# Reshaping a minibinder against a CBS domain protein

A phenylalanine sits on a short helix near the N-terminus of our target, a CBS domain-containing protein from Acholeplasmataceae. It marks one end of a site that runs past a leucine and a pair of isoleucines to a cluster of aspartates. The binder is a helical miniprotein of 78 residues.

Target sequence: MNILFHLITKDKVAYINEDATLRQAMEKMEHHRYTAVPVISEEGKYVGVLREGDILWYIKNEGSFAMEELERIRIDKLPRKKDHKHVSIDANIDELIELSIDQNFIPVTDDRESFIGIITRKSIITYLVKNFKNKRK

Starting binder: QESFAERLIRRAKRFIKLAKKEFKEGEISPDEVGTFAKNLIAYLKTRLEDYGESKSVIKKVIKLVKSLFRKALKEILQ

Structure prediction before any mutation:
Amino acid sequence: MNILFHLITKDKVAYINEDATLRQAMEKMEHHRYTAVPVISEEGKYVGVLREGDILWYIKNEGSFAMEELERIRIDKLPRKKDHKHVSIDANIDELIELSIDQNFIPVTDDRESFIGIITRKSIITYLVKNFKNKRK
Amino acid sequence: QESFAERLIRRAKRFIKLAKKEFKEGEISPDEVGTFAKNLIAYLKTRLEDYGESKSVIKKVIKLVKSLFRKALKEILQ
């Protein structure tokens, strides 16, 4: 499977820079209705994933919803539970299928860890369903 | 030594070859070919821009890759 058929390219992905504030992150996730969003370094490299649960637990543990606090906290200082595993642009279908079991999306990088986009579980399932039907013909 | 742009062109050629094989084998539709082309161009632009290549170089690379892709499609349809 050629990964480029299924890639949602970086220019179409809602992502957050690691130096963004917590408020900026929350606004971006709300705007796009995402429960999880890729976090990208200043140099364009994949850092990890920020989840609503990470934010929820931070707010619960700190006991504050104040806008001043949300504007002061950088997401690179926020504890995050577990980042999504990423794949290279040269990844094969088996690797994508395996990761899609546990991840709603798979970050994609090139050979220098530069973030180039994502592949969704939906697109992988759609691909598998189409190929199953074609093979039955 | 191979330049960054030359490395990306070589990589693009490999992806086009894989897409040509998949289309010839009936594994992909014309719409999927269009999606592939758009994604390849977006990938190349992103990497060339992040690397710091000039707009002139980026234009030349994109034009070359589009030409290679059109040639590959013509060979399939014959």
């Amino acid at each position: 499977m050629n990964i480029l058929f299924h890639l949602i390219t970086k220019d179409k992905v809602a992502y957050i820079n690691e130096d963004a504030t917590l408020r900026q992150a929350m606004e971006k996730m709300e705007h796009h209705r995402y429960t999880a969003v890729p976090v990208i370094s200043e140099e364009g490299k994949y850092v990890g994933v920020l989840r609503e649960g990470d934010i929820l637990w931070y707010i619960k543990n700190e006991g504050s919803f104040a806008m001043e606090e949300l504007e002061r906290i950088r997401i690179d200082k926020l504890p995050r539970k577990k980042d999504h595993k990423h794949v290279s642009i040269d990844a094969n279908i088996d690797e994508l299928i395996e990761l899609s079991i546990d991840q709603n999306f798979i970050p994609v990088t090139d050979d220098r860890e530069s973030f180039i986009g994502i592949i969704t579980r939906k697109s992988i399932i759609t691909y598998l369903v189409k190929n199953f039907k074609n093979k039955r013909k | 030594q191979e330049s960054f742009a030359e490395r990306l062109i070589r990589r693009a050629k490999r992806f086009i070859k894989l897409a040509k094989k998949e289309f010839k084998e009936g594994e992909i539709s014309p719409d999927e070919v269009g999606t592939f082309a758009k994604n390849l161009i977006a990938y190349l632009k992103t990497r060339l821009e992040d690397y710091g290549e000039s707009k002139s170089v980026i234009k030349k690379v994109i034009k070359l890759v589009k030409s290679l892709f059109r040639k590959a499609l013509k060979e399939i349809l014959q």

All structures and binding effects here come from computation, with nothing measured in the lab. Each mutant is compared with the reference, the best design up to that point, beginning with the starting binder.

## T46I

What would you expect from T46I?

Prediction: Expect much stronger binding.

On the binder's second helix, T46 only grazes target K10. Isoleucine rests against both K10 and target I116, and its larger, nonpolar side chain probably fills that space better. Contacts shift elsewhere too, with binder E22 and I28 reaching target M1. This mutant becomes the reference.

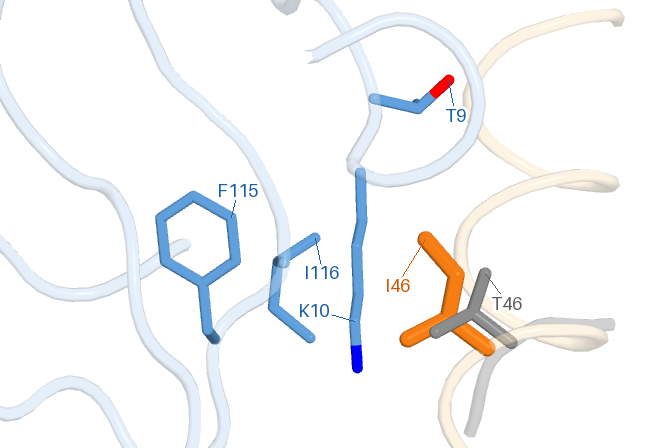
T46I beside target K10 and I116, with the old side chain in gray, the new one in orange and target residues in blue. The close-ups each come from a single predicted structure, whose polar contacts are dashed; a bond that most other predictions lack is treated as absent in the text.

## D50F

Does D50F push affinity up or down?

Prediction: Down, and by a lot.

Binder D50, a turn further along the helix, forms a salt bridge with target K10. Phenylalanine cannot pair with that charge, which may contribute, but the mutant has no reliable modelled pose to inspect. D50 stays.

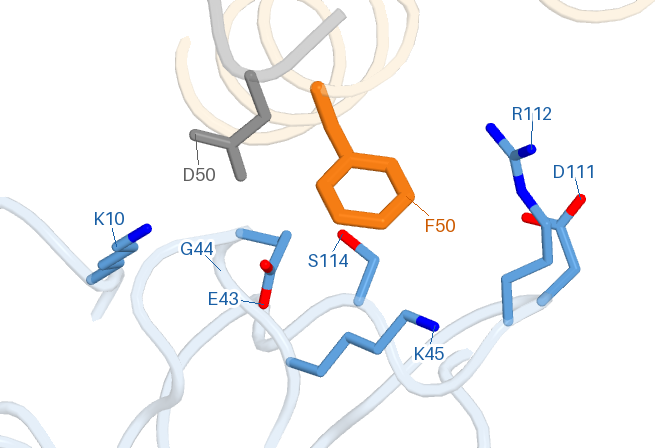
D50F with nearby target residues, including K10, R112 and S114.

## I28V

Is I28V worth pursuing?

Prediction: Yes, it should bind better.

From the loop between the binder's first two helices, I28 touches target M1 and F5. The smaller valine only brushes F5, while binder F23 comes into contact with it. Trimming the loop residue may let its neighbors settle, though the contacts don't establish that. I28V joins the reference.

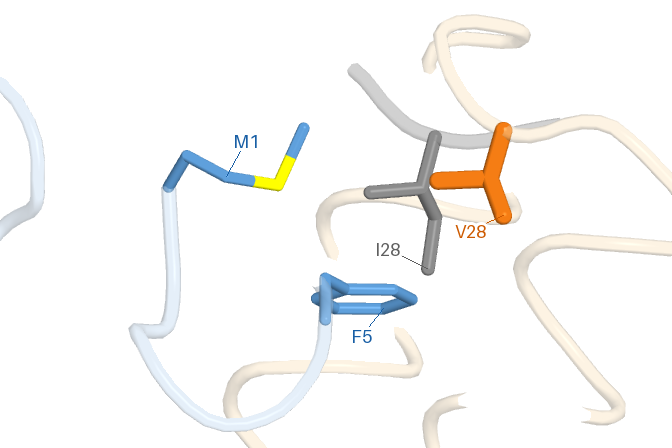
I28V next to target M1 and F5.

## R11E+F15Y+V28N+R47S

Is R11E+F15Y+V28N+R47S bad news for binding?

Prediction: Yes, binding is expected to suffer.

Binder R11 gives up salt bridges to target D90 and D110, and its replacement puts a negative charge near target D111. Binder S47 hydrogen-bonds to D110 but lacks arginine's charge pairing. Meanwhile, binder Y15 adds a hydrogen bond to D90, and N28 touches target F5. Losing positive charge beside the aspartates is a plausible cause, but no single change can be blamed. The reference stands.

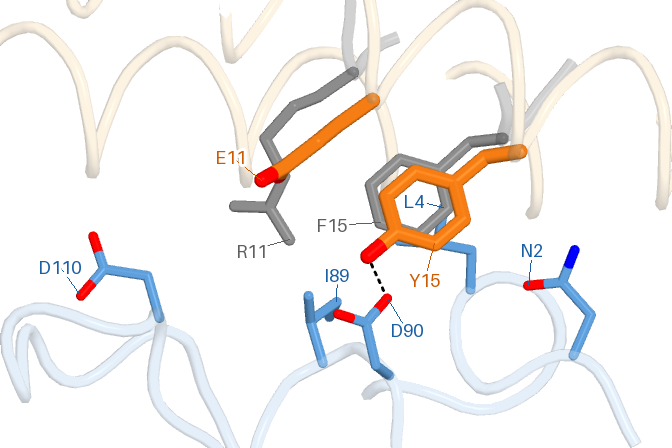
F15Y and R11E near target L4, I89, D90 and D110.

## R11I+A19S+F36E+R47Y

Can R11I+A19S+F36E+R47Y out-bind the reference?

Prediction: No, it falls far short.

The model cannot place this mutant with any certainty. It removes both arginines that pair with target D110, makes binder position 19 polar beside target F5, and puts a charge where binder F36 meets target L4 and F5. Any of these could hurt, and none is kept.

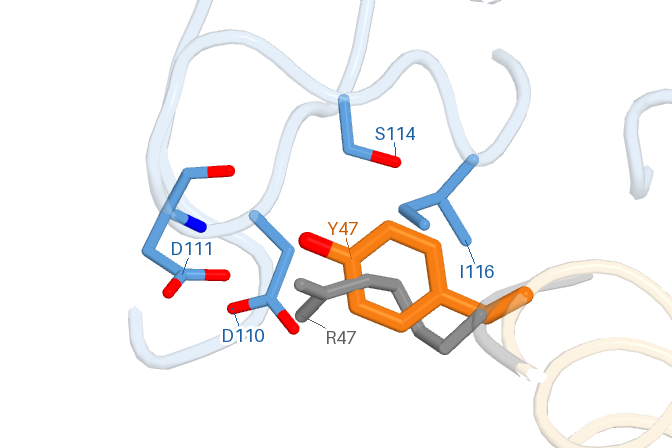
R47Y near target D110, D111, S114 and I116, with the mutant overlaid on the earlier design's pose.

## E32D

Briefly: what does E32D do for binding?

Prediction: No real effect.

Shortening this acid on the binder's second helix trades a salt bridge with target K130 for contact with target F5, which binder F23 stops touching. The salt bridge appears dispensable. The reference keeps E32.

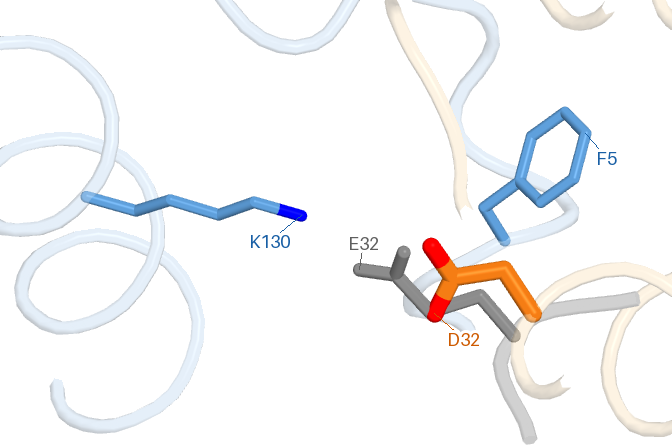
E32D with target F5 and K130.

## D50F on the T46I+I28V background

What would you expect from D50F in the current reference?

Prediction: Expect weaker binding.

Here binder D50 only skims the target. Phenylalanine lies against target E43, G44, K45, R112 and S114, but the binder's R14 loses its salt bridge to target D90, and its E22 and Y43 also lose contacts. Both D50F results suggest that a bulky ring suits this polar edge poorly. D50 remains.

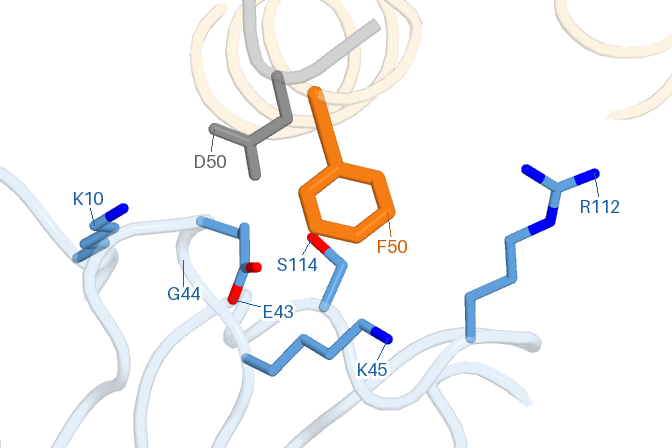
D50F among target K10, E43, G44, K45, R112 and S114.

## R47Y

Which way does R47Y move affinity?

Prediction: Sharply down.

Binder R47, on the second helix, lies across target S114 and I116 and forms salt bridges with target D110 and D111. Tyrosine hydrogen-bonds to D111 and the backbone of target R112, but loses the salt bridges and the I116 contact. Neutral hydrogen bonds seem a poor substitute, so arginine stays.

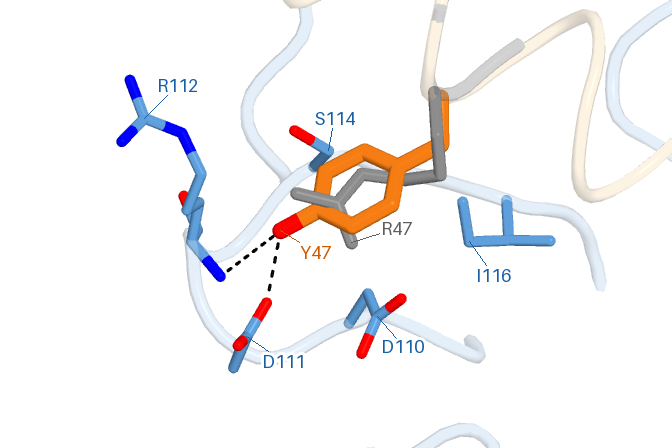
R47Y with target D110, D111, R112, S114 and I116.

## F15M

Is F15M worth pursuing?

Prediction: No, it should bind far worse.

On the binder's first helix, F15 sits against target L4 and I89. Methionine touches the same residues, so the contacts alone don't explain the drop. Perhaps a rigid, flat ring fills this spot better than a flexible chain. F15 is retained.

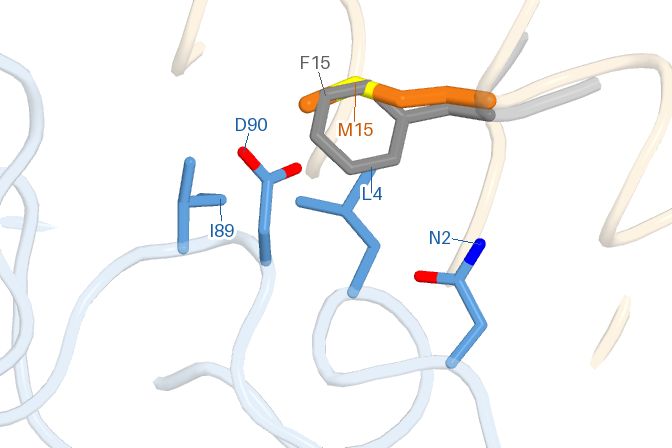
F15M beside target N2, L4, I89 and D90.

## R47K

Does R47K spell trouble for binding?

Prediction: Yes, modelled binding weakens.

Lysine preserves the salt bridges to target D110 and D111 but loses contact with target S114 and I116. Binder A19 and F23 also leave target F5. Together with R47Y, this suggests that the position needs both arginine's charge and its long, flat-tipped shape. R47 stays.

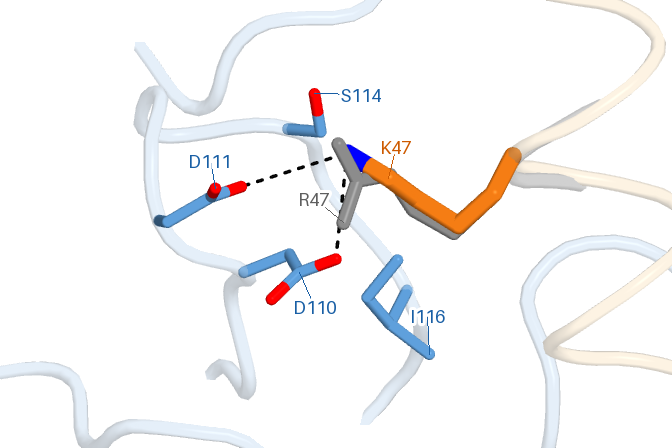
R47K facing target D110, D111, S114 and I116.

## R11K

Can R11K beat the reference?

Prediction: No, it ties.

On the binder's first helix, lysine reproduces arginine's salt bridges to target D90 and D110. Unlike position 47, this one seems content with either positive side chain. The reference is unchanged.

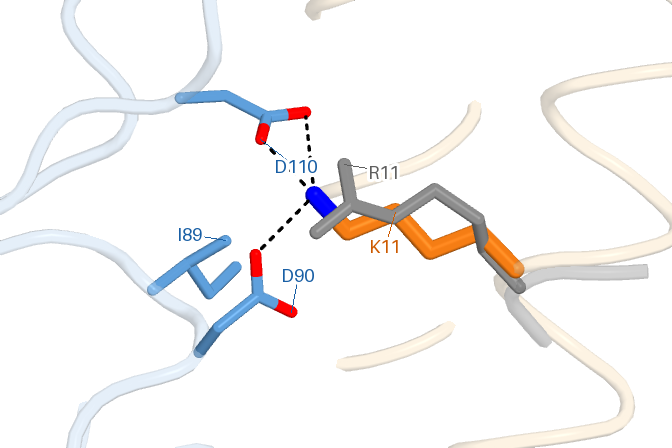
R11K near target I89, D90 and D110.

## R14K+E22S+E32D+V33L

In short, how does R14K+E22S+E32D+V33L affect binding?

Prediction: It improves it.

Binder position 14 loses its salt bridge to target D90, and position 32 its bridge to target K130. Position 22 switches from target M1 to F5. Binder D32 also meets F5, as does L33, where valine had no lasting contact, while F23 lets go.

A closer fit around that ring may explain the gain. E32D was neutral alone and the others are not isolated, so the credit belongs to the set. This mutant becomes the reference.

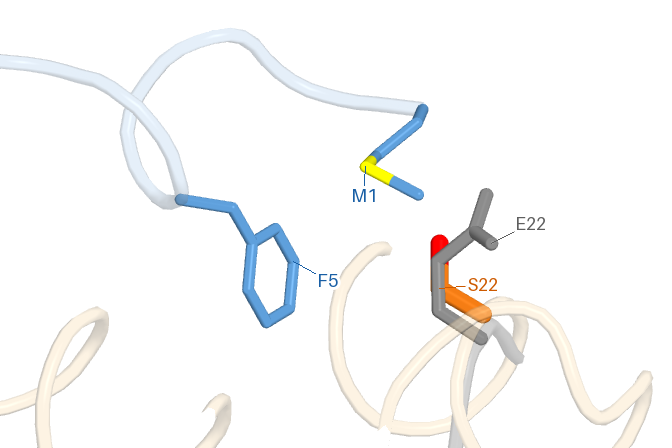
E22S beside target M1 and F5.

## F36R

What should we expect from F36R?

Prediction: Expect much weaker binding.

From the binder's second helix, F36 covers target L4 and F5. With arginine there, no dependable pose emerges. A charge is probably costly against these oily side chains, which would also fit the earlier mutant containing F36E. F36 stays.

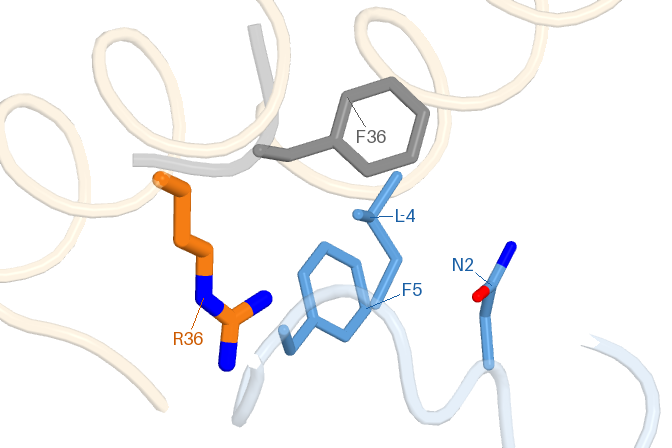
F36R with target N2, L4 and F5.

## G34Y

Does G34Y raise or lower affinity?

Prediction: Neither, it seems.

Neither glycine nor tyrosine at this spot on the binder's second helix makes lasting contact with the target. The added bulk apparently misses the interface, and the change is not adopted.

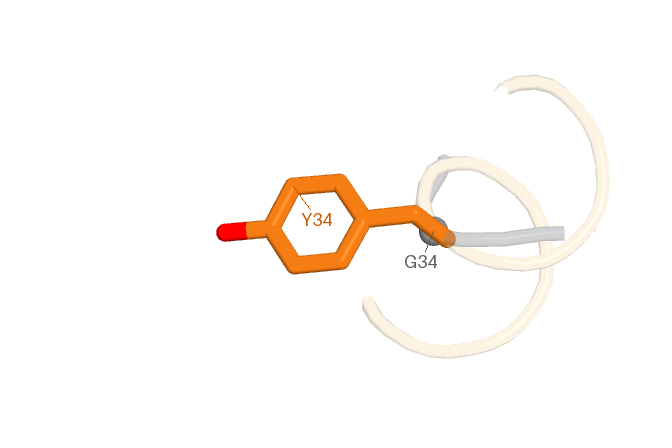
G34Y, with no target residue close enough to draw.

## R7Y

Is R7Y worth taking forward?

Prediction: Not for binding, which is about the same.

Early in the binder's first helix, R7 forms a salt bridge with target D111. Tyrosine hydrogen-bonds to D111 instead and leans on target R112, while binder R11 shifts its salt bridge from target D110 to D111. These gains may offset the losses, including binder I46's contact with target I116. The reference keeps R7.

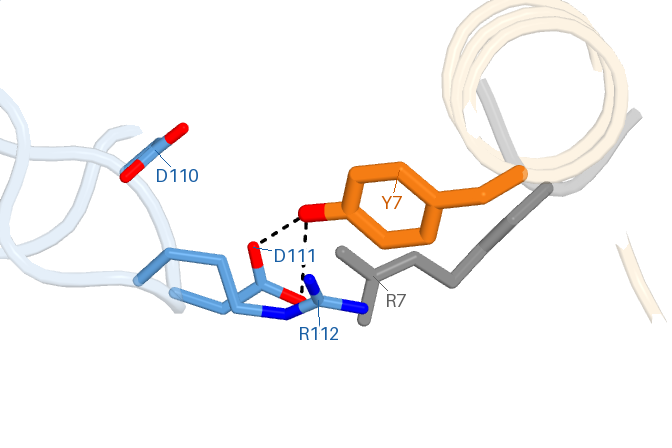
R7Y near target D110, D111 and R112.

## V57E

Is V57E bad news for binding?

Prediction: No, it looks neutral.

Position 57 lies on the binder's third helix, where neither valine nor glutamate engages the target. That probably explains why the new charge matters so little. The reference stands.

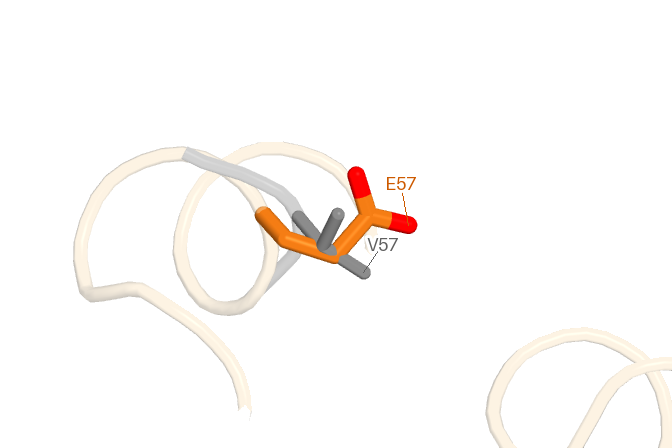
V57E, with no target residue within drawing range.

## F36L

Can F36L out-bind the reference?

Prediction: No, it falls short.

Leucine still touches target L4 and F5, and the expected loss is milder than with arginine. Being nonpolar seems to help, but the larger aromatic ring probably covers the patch better. F36 remains.

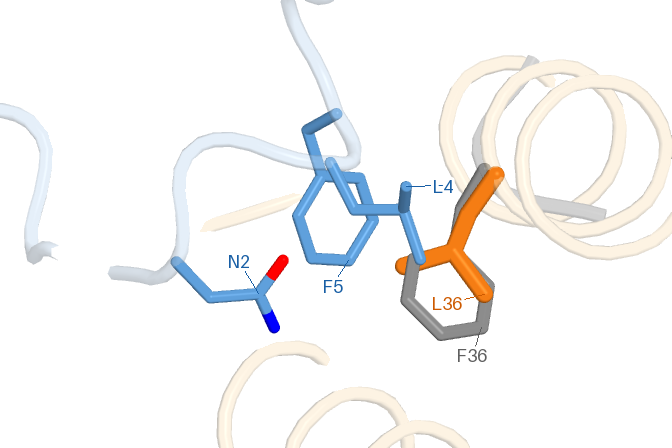
F36L against target N2, L4 and F5.

## K17R

Briefly: K17R and binding?

Prediction: Essentially no effect.

This change on the binder's first helix conserves charge, and neither side chain holds a contact with the target. Binder R47 gains a hydrogen bond to target S114, with no evident benefit. K17 stays.

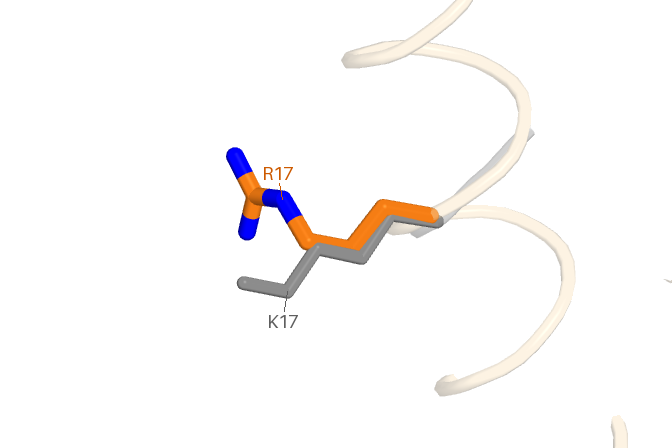
K17R, with no target residue near enough to show.

## S22V+L33M+N39Q+R47K

What would you expect from S22V+L33M+N39Q+R47K?

Prediction: Expect far weaker binding.

The mutant has no trustworthy pose. In the reference, binder S22 and L33 touch target F5, and binder N39 hydrogen-bonds to the backbone of target L4 and L7. The longer glutamine might miss that geometry, and R47K is already unfavorable alone, but the contributions cannot be separated. The reference holds.

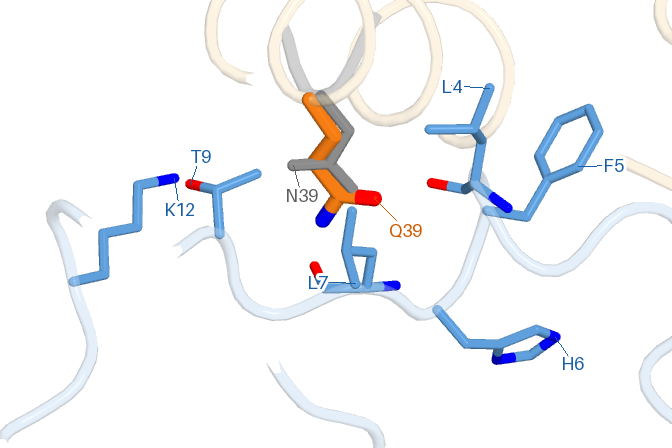
N39Q near target L4, F5, L7 and T9, with the mutant overlaid on the earlier design's pose.

## The final design

The best design is R14K+E22S+I28V+E32D+V33L+T46I. It is predicted to bind far better than the starting binder, and its interface is modelled with confidence.

Final binder: QESFAERLIRRAKKFIKLAKKSFKEGEVSPDDLGTFAKNLIAYLKIRLEDYGESKSVIKKVIKLVKSLFRKALKEILQ

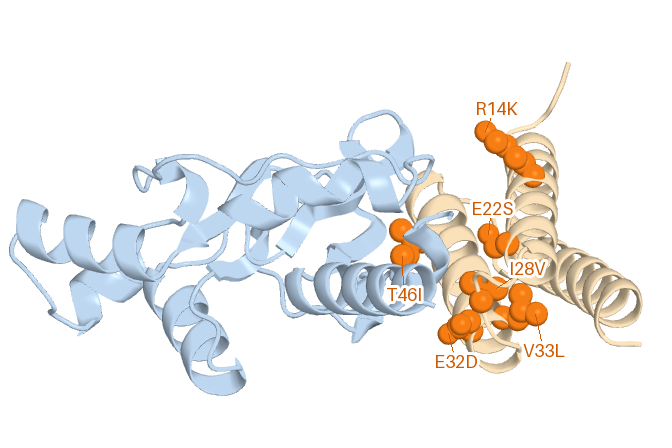
The final complex, with the target in pale blue, the binder in pale orange and side chains that differ from the start as orange spheres.

## What this target wants

Against target L4, F5 and I89, the predictions favor phenylalanine at binder positions 15 and 36. Around F5 they favor valine over isoleucine at 28, with S22, D32 and L33 supported only as part of a combined change. Against target K10 and I116, nonpolar isoleucine at 46 gives the clearest single gain.

The target's aspartates call for positive charge: arginine specifically at binder position 47, and arginine or lysine at 11. Binder N39 hydrogen-bonds to the target's backbone and binder Y43 spans target I89, D110 and I116, though neither is tested alone.

The predictions argue against a charge at binder position 36, aliphatic replacements for F15 or F36, and a bulky ring at 47 or 50. Changes away from the interface, at 17, 34 and 57, offer no expected gain.